A phenylalanine on a helix, next to an aspartate, is the most distinctive residue of this site on a sulfate transporter from Gammaproteobacteria. The binder is a nanobody (VHH).

Target sequence, possibly a single domain of the transporter: MGETGDATAAVSGELDAETAPRRLRDSEHWFDRGAETVIDLSGVTRVDSAGVALLLAWVRDARAAGASLRFVNAPAQMRAIIDFCALNDVIPVGEPLAATQPRG

Starting nanobody: QVQLVESGGALVQPGGSLRLSCAASGFTYKYYMTRWYRQAPGKEREWVAGILISINLISYEDSVKGRFTISRDDARNTVYLQMNSLKPEDTAVYYCAKTDYDDSSPYYDYWGQGTQVTVSS

Backbone model:
């Protein structure tokens, strides 16, 4: 975790409807006014659409607290759901402008 | 490169049915989606329906909801689009596109050559 060793929090394991309530409780103190929260997603092993909804909830919580928020190291499955749901502009999972111009 | 072959396009009467197939070879990633698009003469290509395979998430464009159904056969790397209650406005060339994701690189889009669907009395 060299480049992301400064992350405010790390999320690992399943990110889905079953785990989302616990993860919201665990994140209660993540967002401080005027600070940046960096969430490392590299440990997420499984995600569904409820897991992506949790990311949206964190974006909203950060905004409400006056904090900035960045997600780093989102796995391919998560990036695919975000793209499928057209949420690339709402969920800050890295460099969104560069990621919106793929070539096939 | 992945090879995609659409098939099943035909001339059909209004109210009829067709099933389109999108068969893929060379496709090895498990985090992928298949999307169906269509392009009517003189119009821009538009999205019709999609499936994200890994979690079986399926979505349809509003005008086809309830009439079109996506299904899959993972053993044959094939996605189907069952089209029922066809209308003249469904007339178009239908394309499948597959998008692969992996953890180390940007995603890739692959396209088939298209199959013609004509709904005419």
């Amino acid at each position: 975790m060299g480049e992301t060793g400064d992350a405010t929090a790390a999320v690992s394991g399943e990110l889905d409807a079953e785990t989302a309530p616990r993860r919201l409780r665990d994140s209660e103190h993540w967002f401080d006014r005027g600070a940046e929260t960096v969430i490392d997603l590299s440990g997420v092993t499984r995600v569904d659409s409820a897991g992506v909804a949790l990311l949206l909830a964190w974006v909203r919580d950060a905004r409400a607290a006056g904090a900035s928020l960045r997600f780093v190291n989102a796995p391919a499955q998560m990036r695919a759901i975000i793209d499928f749901c057209a949420l690339n502009d709402v969920i800050p999972v890295g460099e969104p402008l560069a990621a919106t111009q793929p070539r096939g | 490169q992945v090879q995609l072959v659409e098939s099943g396009g035909a001339l059909v009467q209004p109210g009829g049915s067709l099933r389109l197939s999108c068969a893929a070879s060379g496709f090895t990633y498990k985090y992928y989606m298949t999307r169906w698009y269509r392009q009517a003469p003189g119009k821009e290509r538009e999205w019709v329906a999609g499936i994200l395979i890994s979690i079986n998430l399926i979505s349809y464009e509003d005008s086809v909801k309830g009439r079109f159904t996506i299904s899959r056969d993972d053993a044959r790397n094939t996605v189907y689009l069952q089209m029922n209650s066809l209308k003249p406005e469904d007339t178009a060339v239908y394309y499948c596109a597959k998008t692969d994701y992996d953890d180390s690189s940007p995603y890739y889009d692959y396209w088939g050559q298209g199959t013609q669907v004509t709904v005419s009395s």

All structures and outcomes here are computed, and none is measured. Residues are numbered sequentially along each chain, without an antibody numbering scheme. Every mutation is in the nanobody, and each mutant is built on and compared with the best design so far, called the reference.

Q: Does Y107->R improve, impair or maintain predicted binding?

A: It likely improves it. The starting nanobody, with tyrosine at this CDR3 position, cannot be placed reliably on the target. With arginine, the model shows a salt bridge to the target's D83, suggesting that pairing opposite charges helps anchor the loop. This mutant becomes the reference.

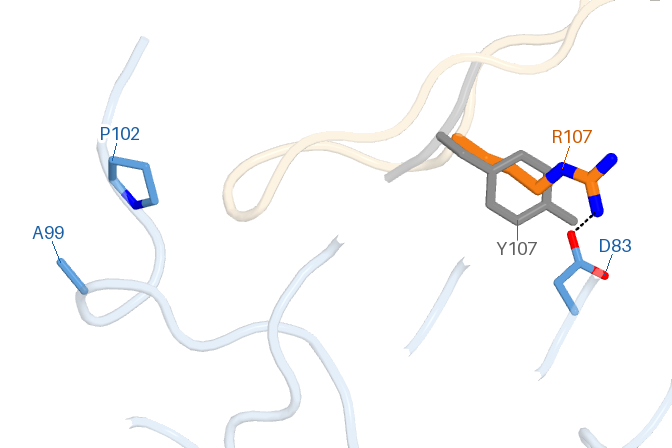
Y107->R is shown with the old side chain in gray, the new one in orange, and target residues D83, A99 and P102 in blue. The close-ups each come from a single predicted structure, whose polar contacts are dashed; the text goes by what most predictions agree on, which may be fewer bonds.

Q: If L57->F goes into the binder, is the modelled complex more or less stable?

A: Less stable. L57 in CDR2 rests against the target's F84, whereas the mutant has no dependable placement. Both side chains are hydrophobic, so the trouble may be the ring's greater size and rigidity. L57 stays.

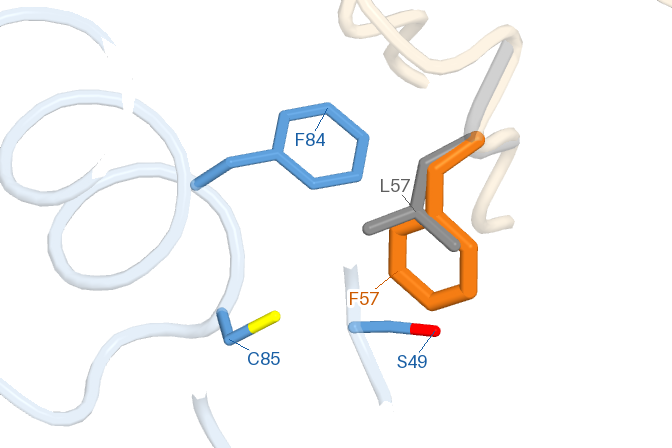
L57->F is overlaid on the reference pose beside target residues S49, F84 and C85.

Q: Does the S59->W/D102->M mutant gain or lose predicted affinity for the target?

A: It loses a great deal. In the reference, S59 in CDR2 lies against the target's F84, and D102 in CDR3 grazes its A76. The mutant's position is uncertain. Tryptophan may be too large for the serine's place, but its effect cannot be separated from that of the methionine. Neither is kept.

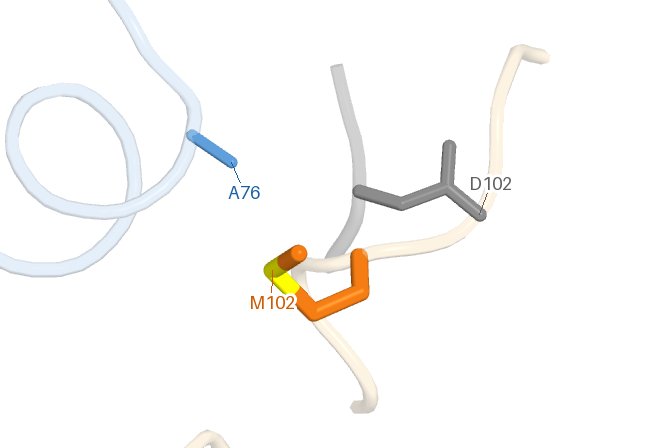
D102->M is overlaid on the reference pose near target residue A76.

Q: Could you please tell me whether L57->S/R107->Y loses or gains affinity relative to the reference?

A: It is predicted to lose heavily. The pair removes both the leucine that meets the target's F84 and the salt bridge to its D83, and no convincing complex emerges. Tyrosine already ranks below arginine at 107, so that reversal probably contributes; the serine's share is unknown. The reference stands.

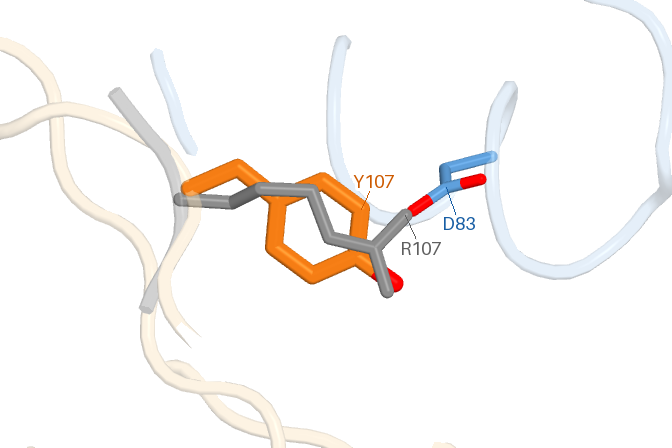
R107->Y is laid onto the reference pose with target residue D83.

Q: Should I expect Y31->H/G50->M to boost binding?

A: No, expect a steep decline. Y31 in CDR1 has no consistent target contact in this reference, while G50 in CDR2 just reaches the target's F84. The model cannot settle on a placement for the mutant. Giving position 50 a long side chain could crowd F84, although the histidine may matter too. Both are dropped.

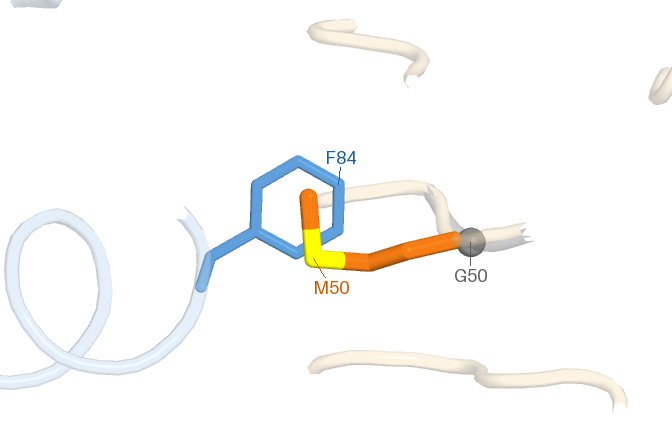
G50->M is superimposed on the reference pose next to target residue F84.

Q: What is the estimate for I51->Y/D103->L: better, worse or unchanged binding?

A: Much worse, by prediction. I51 in CDR2 only brushes the target's F84, and D103 in CDR3 skims its P75, A76 and P96. The mutant lacks a reliable binding mode, and such faint contacts do not explain so large a loss. The reference is unchanged.

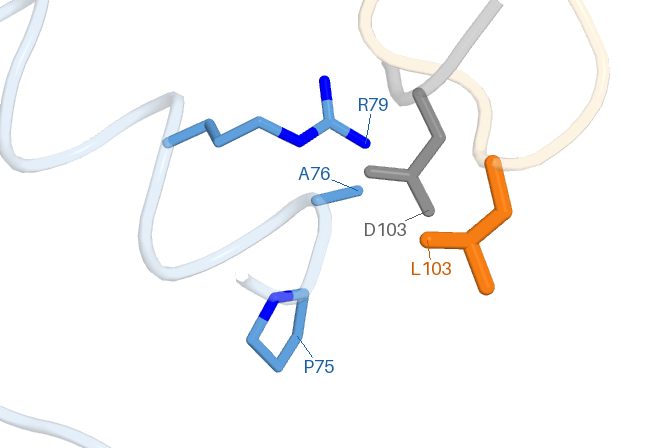
D103->L appears with target residues P75, A76 and R79.

Q: With S59->I/Y101->V in the binder, would the complex be more or less stable?

A: Less stable in the model. Y101 in CDR3 lies across the target's A76, A80 and D83 and hydrogen bonds to D83. Valine has neither that reach nor a hydroxyl, while isoleucine adds bulk where S59 meets the target's F84. Either could account for the mutant's uncertain placement, and neither is carried forward.

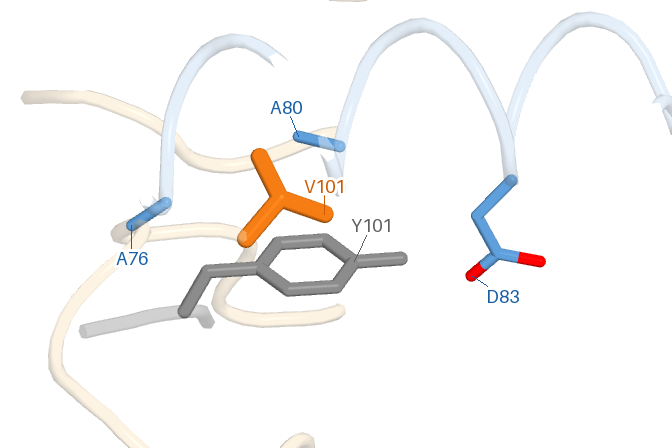
Y101->V is overlaid on the reference pose by target residues A76, A80 and D83.

Q: Tell me, does L52->S/D103->W gain or lose affinity for the target?

A: It loses much of its predicted affinity. L52 in CDR2 sits on a hydrophobic patch formed by the target's A80, I81 and F84. A small, polar serine would probably cover it poorly, but the bulky tryptophan at the lightly contacting position 103 may also interfere. The mutant gives no trustworthy structure to decide between them and is set aside.

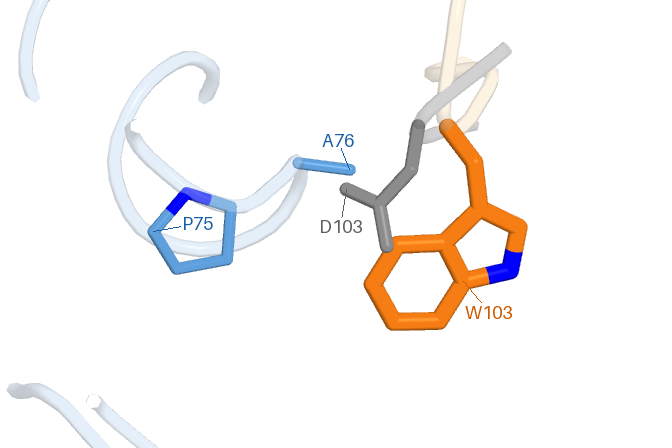
D103->W is laid onto the reference pose near target residues P75 and A76.

Q: Would you kindly say whether M33->F/G50->F loses or gains affinity against the reference?

A: Computed affinity falls sharply. M33 in CDR1 contacts the target's A80 and F84, and G50 sits at the edge of that same phenylalanine. The mutant finds no clear seat, perhaps because the added rings overfill the space around F84. Neither mutation can be blamed individually, and neither is kept.

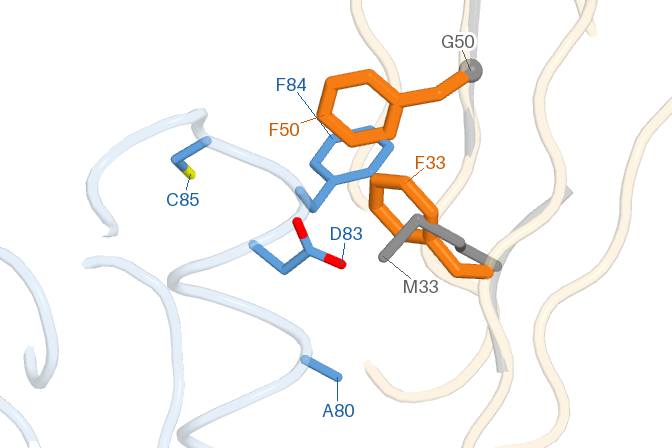
M33->F/G50->F is superimposed on the reference pose with target residues A80, D83, F84 and C85.

Q: Is L52->R/L57->I likely to boost binding?

A: No, a large decline is expected. Both leucines meet the target's F84, and L52 also covers its A80 and I81; the mutant's orientation is unresolved. Arginine would bring a charge onto this nonpolar patch, and isoleucine branches closer to the backbone than leucine, so either could spoil the fit. Both leucines remain.

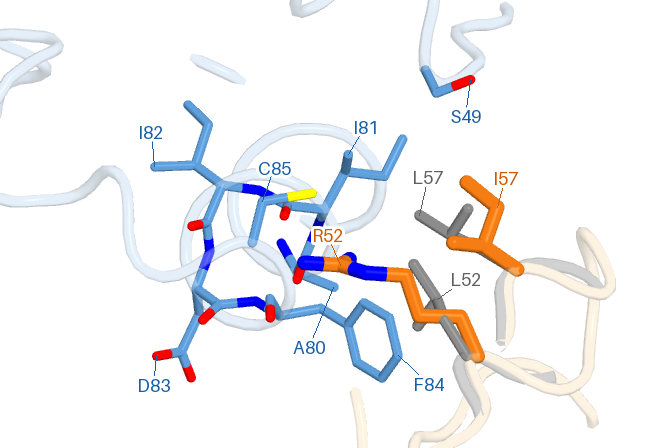
L52->R/L57->I is overlaid on the reference pose among target residues including A80, I81 and F84.

Q: By your estimate, does Y101->L improve, impair or maintain binding?

A: It is predicted to impair binding severely. Leucine is hydrophobic but cannot reproduce the tyrosine's hydrogen bond to the target's D83, or its flat face against A76 and A80. No reliable complex results, suggesting that hydrophobicity alone is not enough here. Y101 stays.

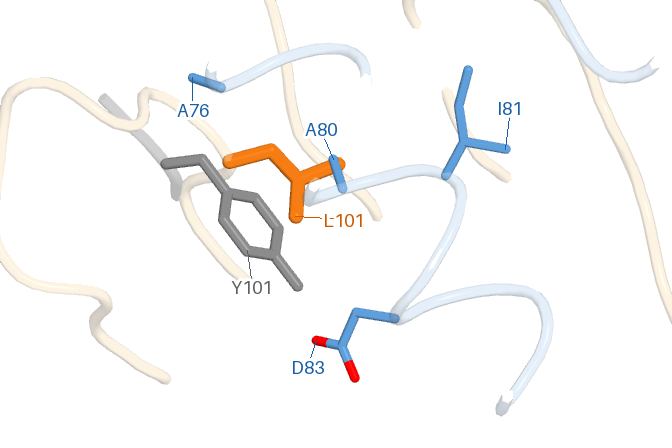
Y101->L is laid onto the reference pose beside target residues A76, A80, I81 and D83.

Q: If the binder carries Y101->N, is the complex more or less stable?

A: Far less stable, as modelled. Asparagine can form hydrogen bonds, but is probably too short to reach the target's D83 while covering A76 and A80, and the mutant's placement is doubtful. Together with the leucine result, this suggests a need for the tyrosine's long aromatic shape, its hydroxyl, or both. The reference holds.

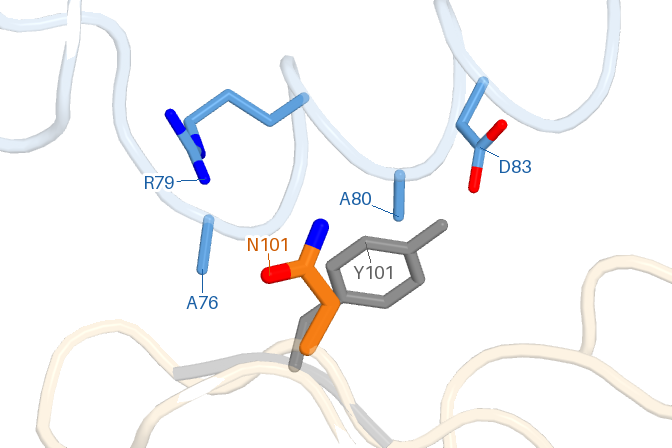
Y101->N is superimposed on the reference pose with target residues A76, R79, A80 and D83.

Q: Does the M33->I/P106->G mutant gain or lose affinity for the target?

A: It gains predicted affinity. I33 meets the target's A80 and F84, just as methionine does. In CDR3, P106 has no persistent contact, while G106 lightly touches the target's R79. These small differences hardly explain the gain: isoleucine may fit more neatly, or glycine may let the loop bend in ways proline forbids. Both mutations enter the reference.

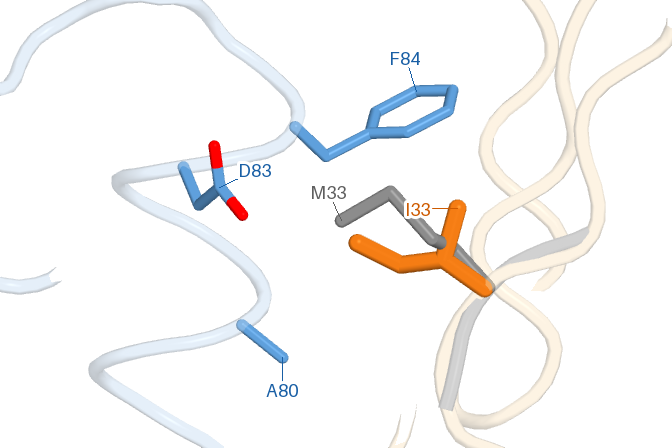
M33->I is shown with target residues A80, D83 and F84, with the old binder laid onto the new pose.

Q: May I ask whether I55->E/S105->Q loses or gains affinity relative to the reference?

A: It makes a large predicted gain. In CDR2, I55 leans on the target's I81. E55 keeps that contact, forms a salt bridge with the target's R46, and both rests on and hydrogen bonds to its Q77. In CDR3, S105 only grazes the target's R79 and E95, whereas Q105 lies against N73 and R79 and hydrogen bonds to the backbone of A74.

Long side chains with polar tips seem to suit these edges of the site. The nanobody also shifts on the target, and the credit belongs to the pair. This mutant is the new reference.

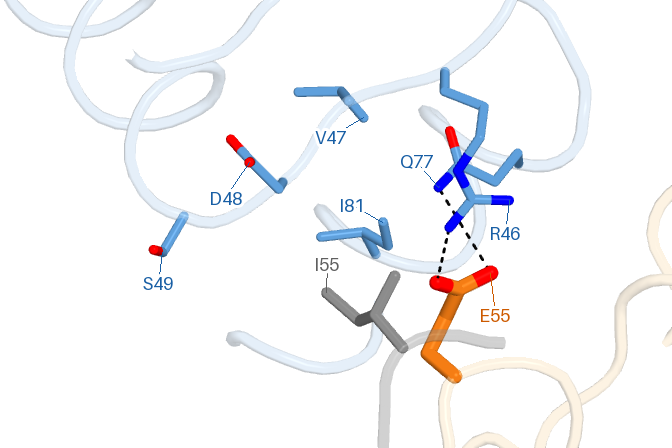
I55->E appears among target residues including R46, Q77 and I81.

Q: Should I expect stronger binding from L52->Y/S59->M?

A: No, expect a major decline. Y52 still covers the target's A80, I81 and F84, and M59 still meets F84. Elsewhere, the binder's I33 picks up contact with A80, but its E55 no longer nestles against Q77 and I81, and its Q105 leaves N73. The larger side chains may push the nanobody out of alignment. Neither is adopted.

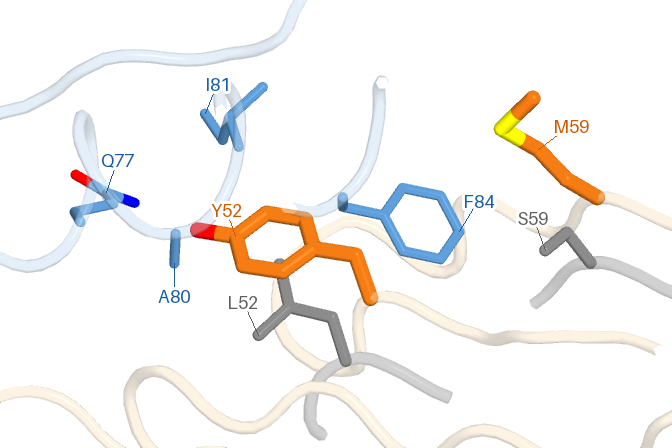
L52->Y/S59->M is shown with target residues Q77, A80, I81 and F84.

Q: Is S59->L estimated to improve, impair or maintain binding?

A: It likely impairs it greatly, according to the model. Leucine touches the target's F84 as serine does, but the interface rearranges. The binder's Y32 gains contact with A76 and A80, and its I33 with A80, while its Y31 leaves A76 and Q77 and its E55 loses the salt bridge to R46. Extra bulk at 59 seems to disturb the wider fit, consistent with the paired mutants carrying tryptophan, isoleucine or methionine there. S59 stays.

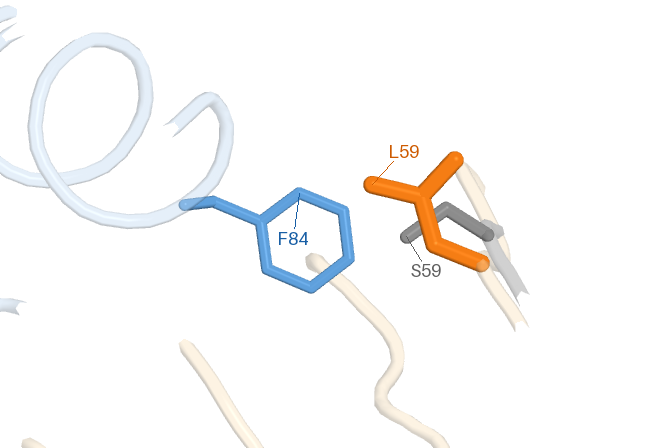
S59->L appears beside target residue F84.

The best design of the series carries M33->I/I55->E/S105->Q/P106->G/Y107->R. It ranks far above the start, and its interface is predicted with confidence.

Final nanobody: QVQLVESGGALVQPGGSLRLSCAASGFTYKYYITRWYRQAPGKEREWVAGILISENLISYEDSVKGRFTISRDDARNTVYLQMNSLKPEDTAVYYCAKTDYDDSQGRYDYWGQGTQVTVSS

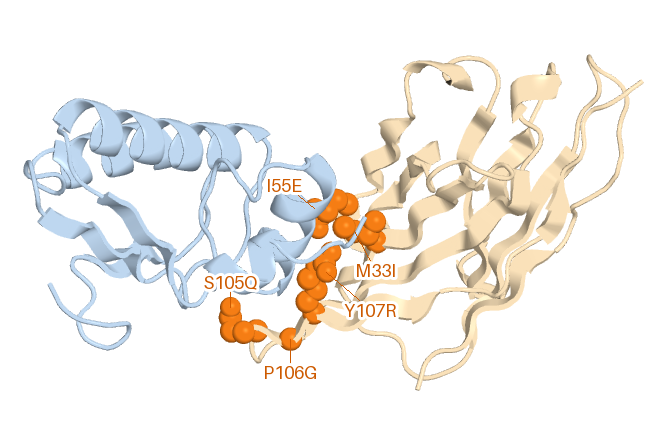
The whole final complex shows the target in pale blue and the binder in pale orange, with side chains that differ from the start as orange spheres.

The predictions favor a binder that surrounds the target's F84 with medium-sized aliphatic side chains, I33, L52 and L57, and a small serine at 59. Along the same target helix, they favor tyrosine at binder position 101 to cover A76 and A80 and hydrogen bond to D83, with Y31 resting on A76 and Q77. Arginine at 107 supplies the salt bridge to D83, even though it lies near the target's similarly charged R103.

At the edges, the favored residues are polar. The binder's E55 reaches the target's R46 and Q77, its Q105 bonds to the A74 backbone, and the backbones of its D102 and G106 hydrogen bond to R79. The evidence for I33 with G106, and for E55 with Q105, comes only as pairs.

The predictions argue against replacing the binder's Y101, giving up R107, enlarging S59 or putting phenylalanine at 57. Less certainly, because the evidence comes from paired mutations, they also disfavor bulk at 50 and polar, charged or aromatic replacements for L52.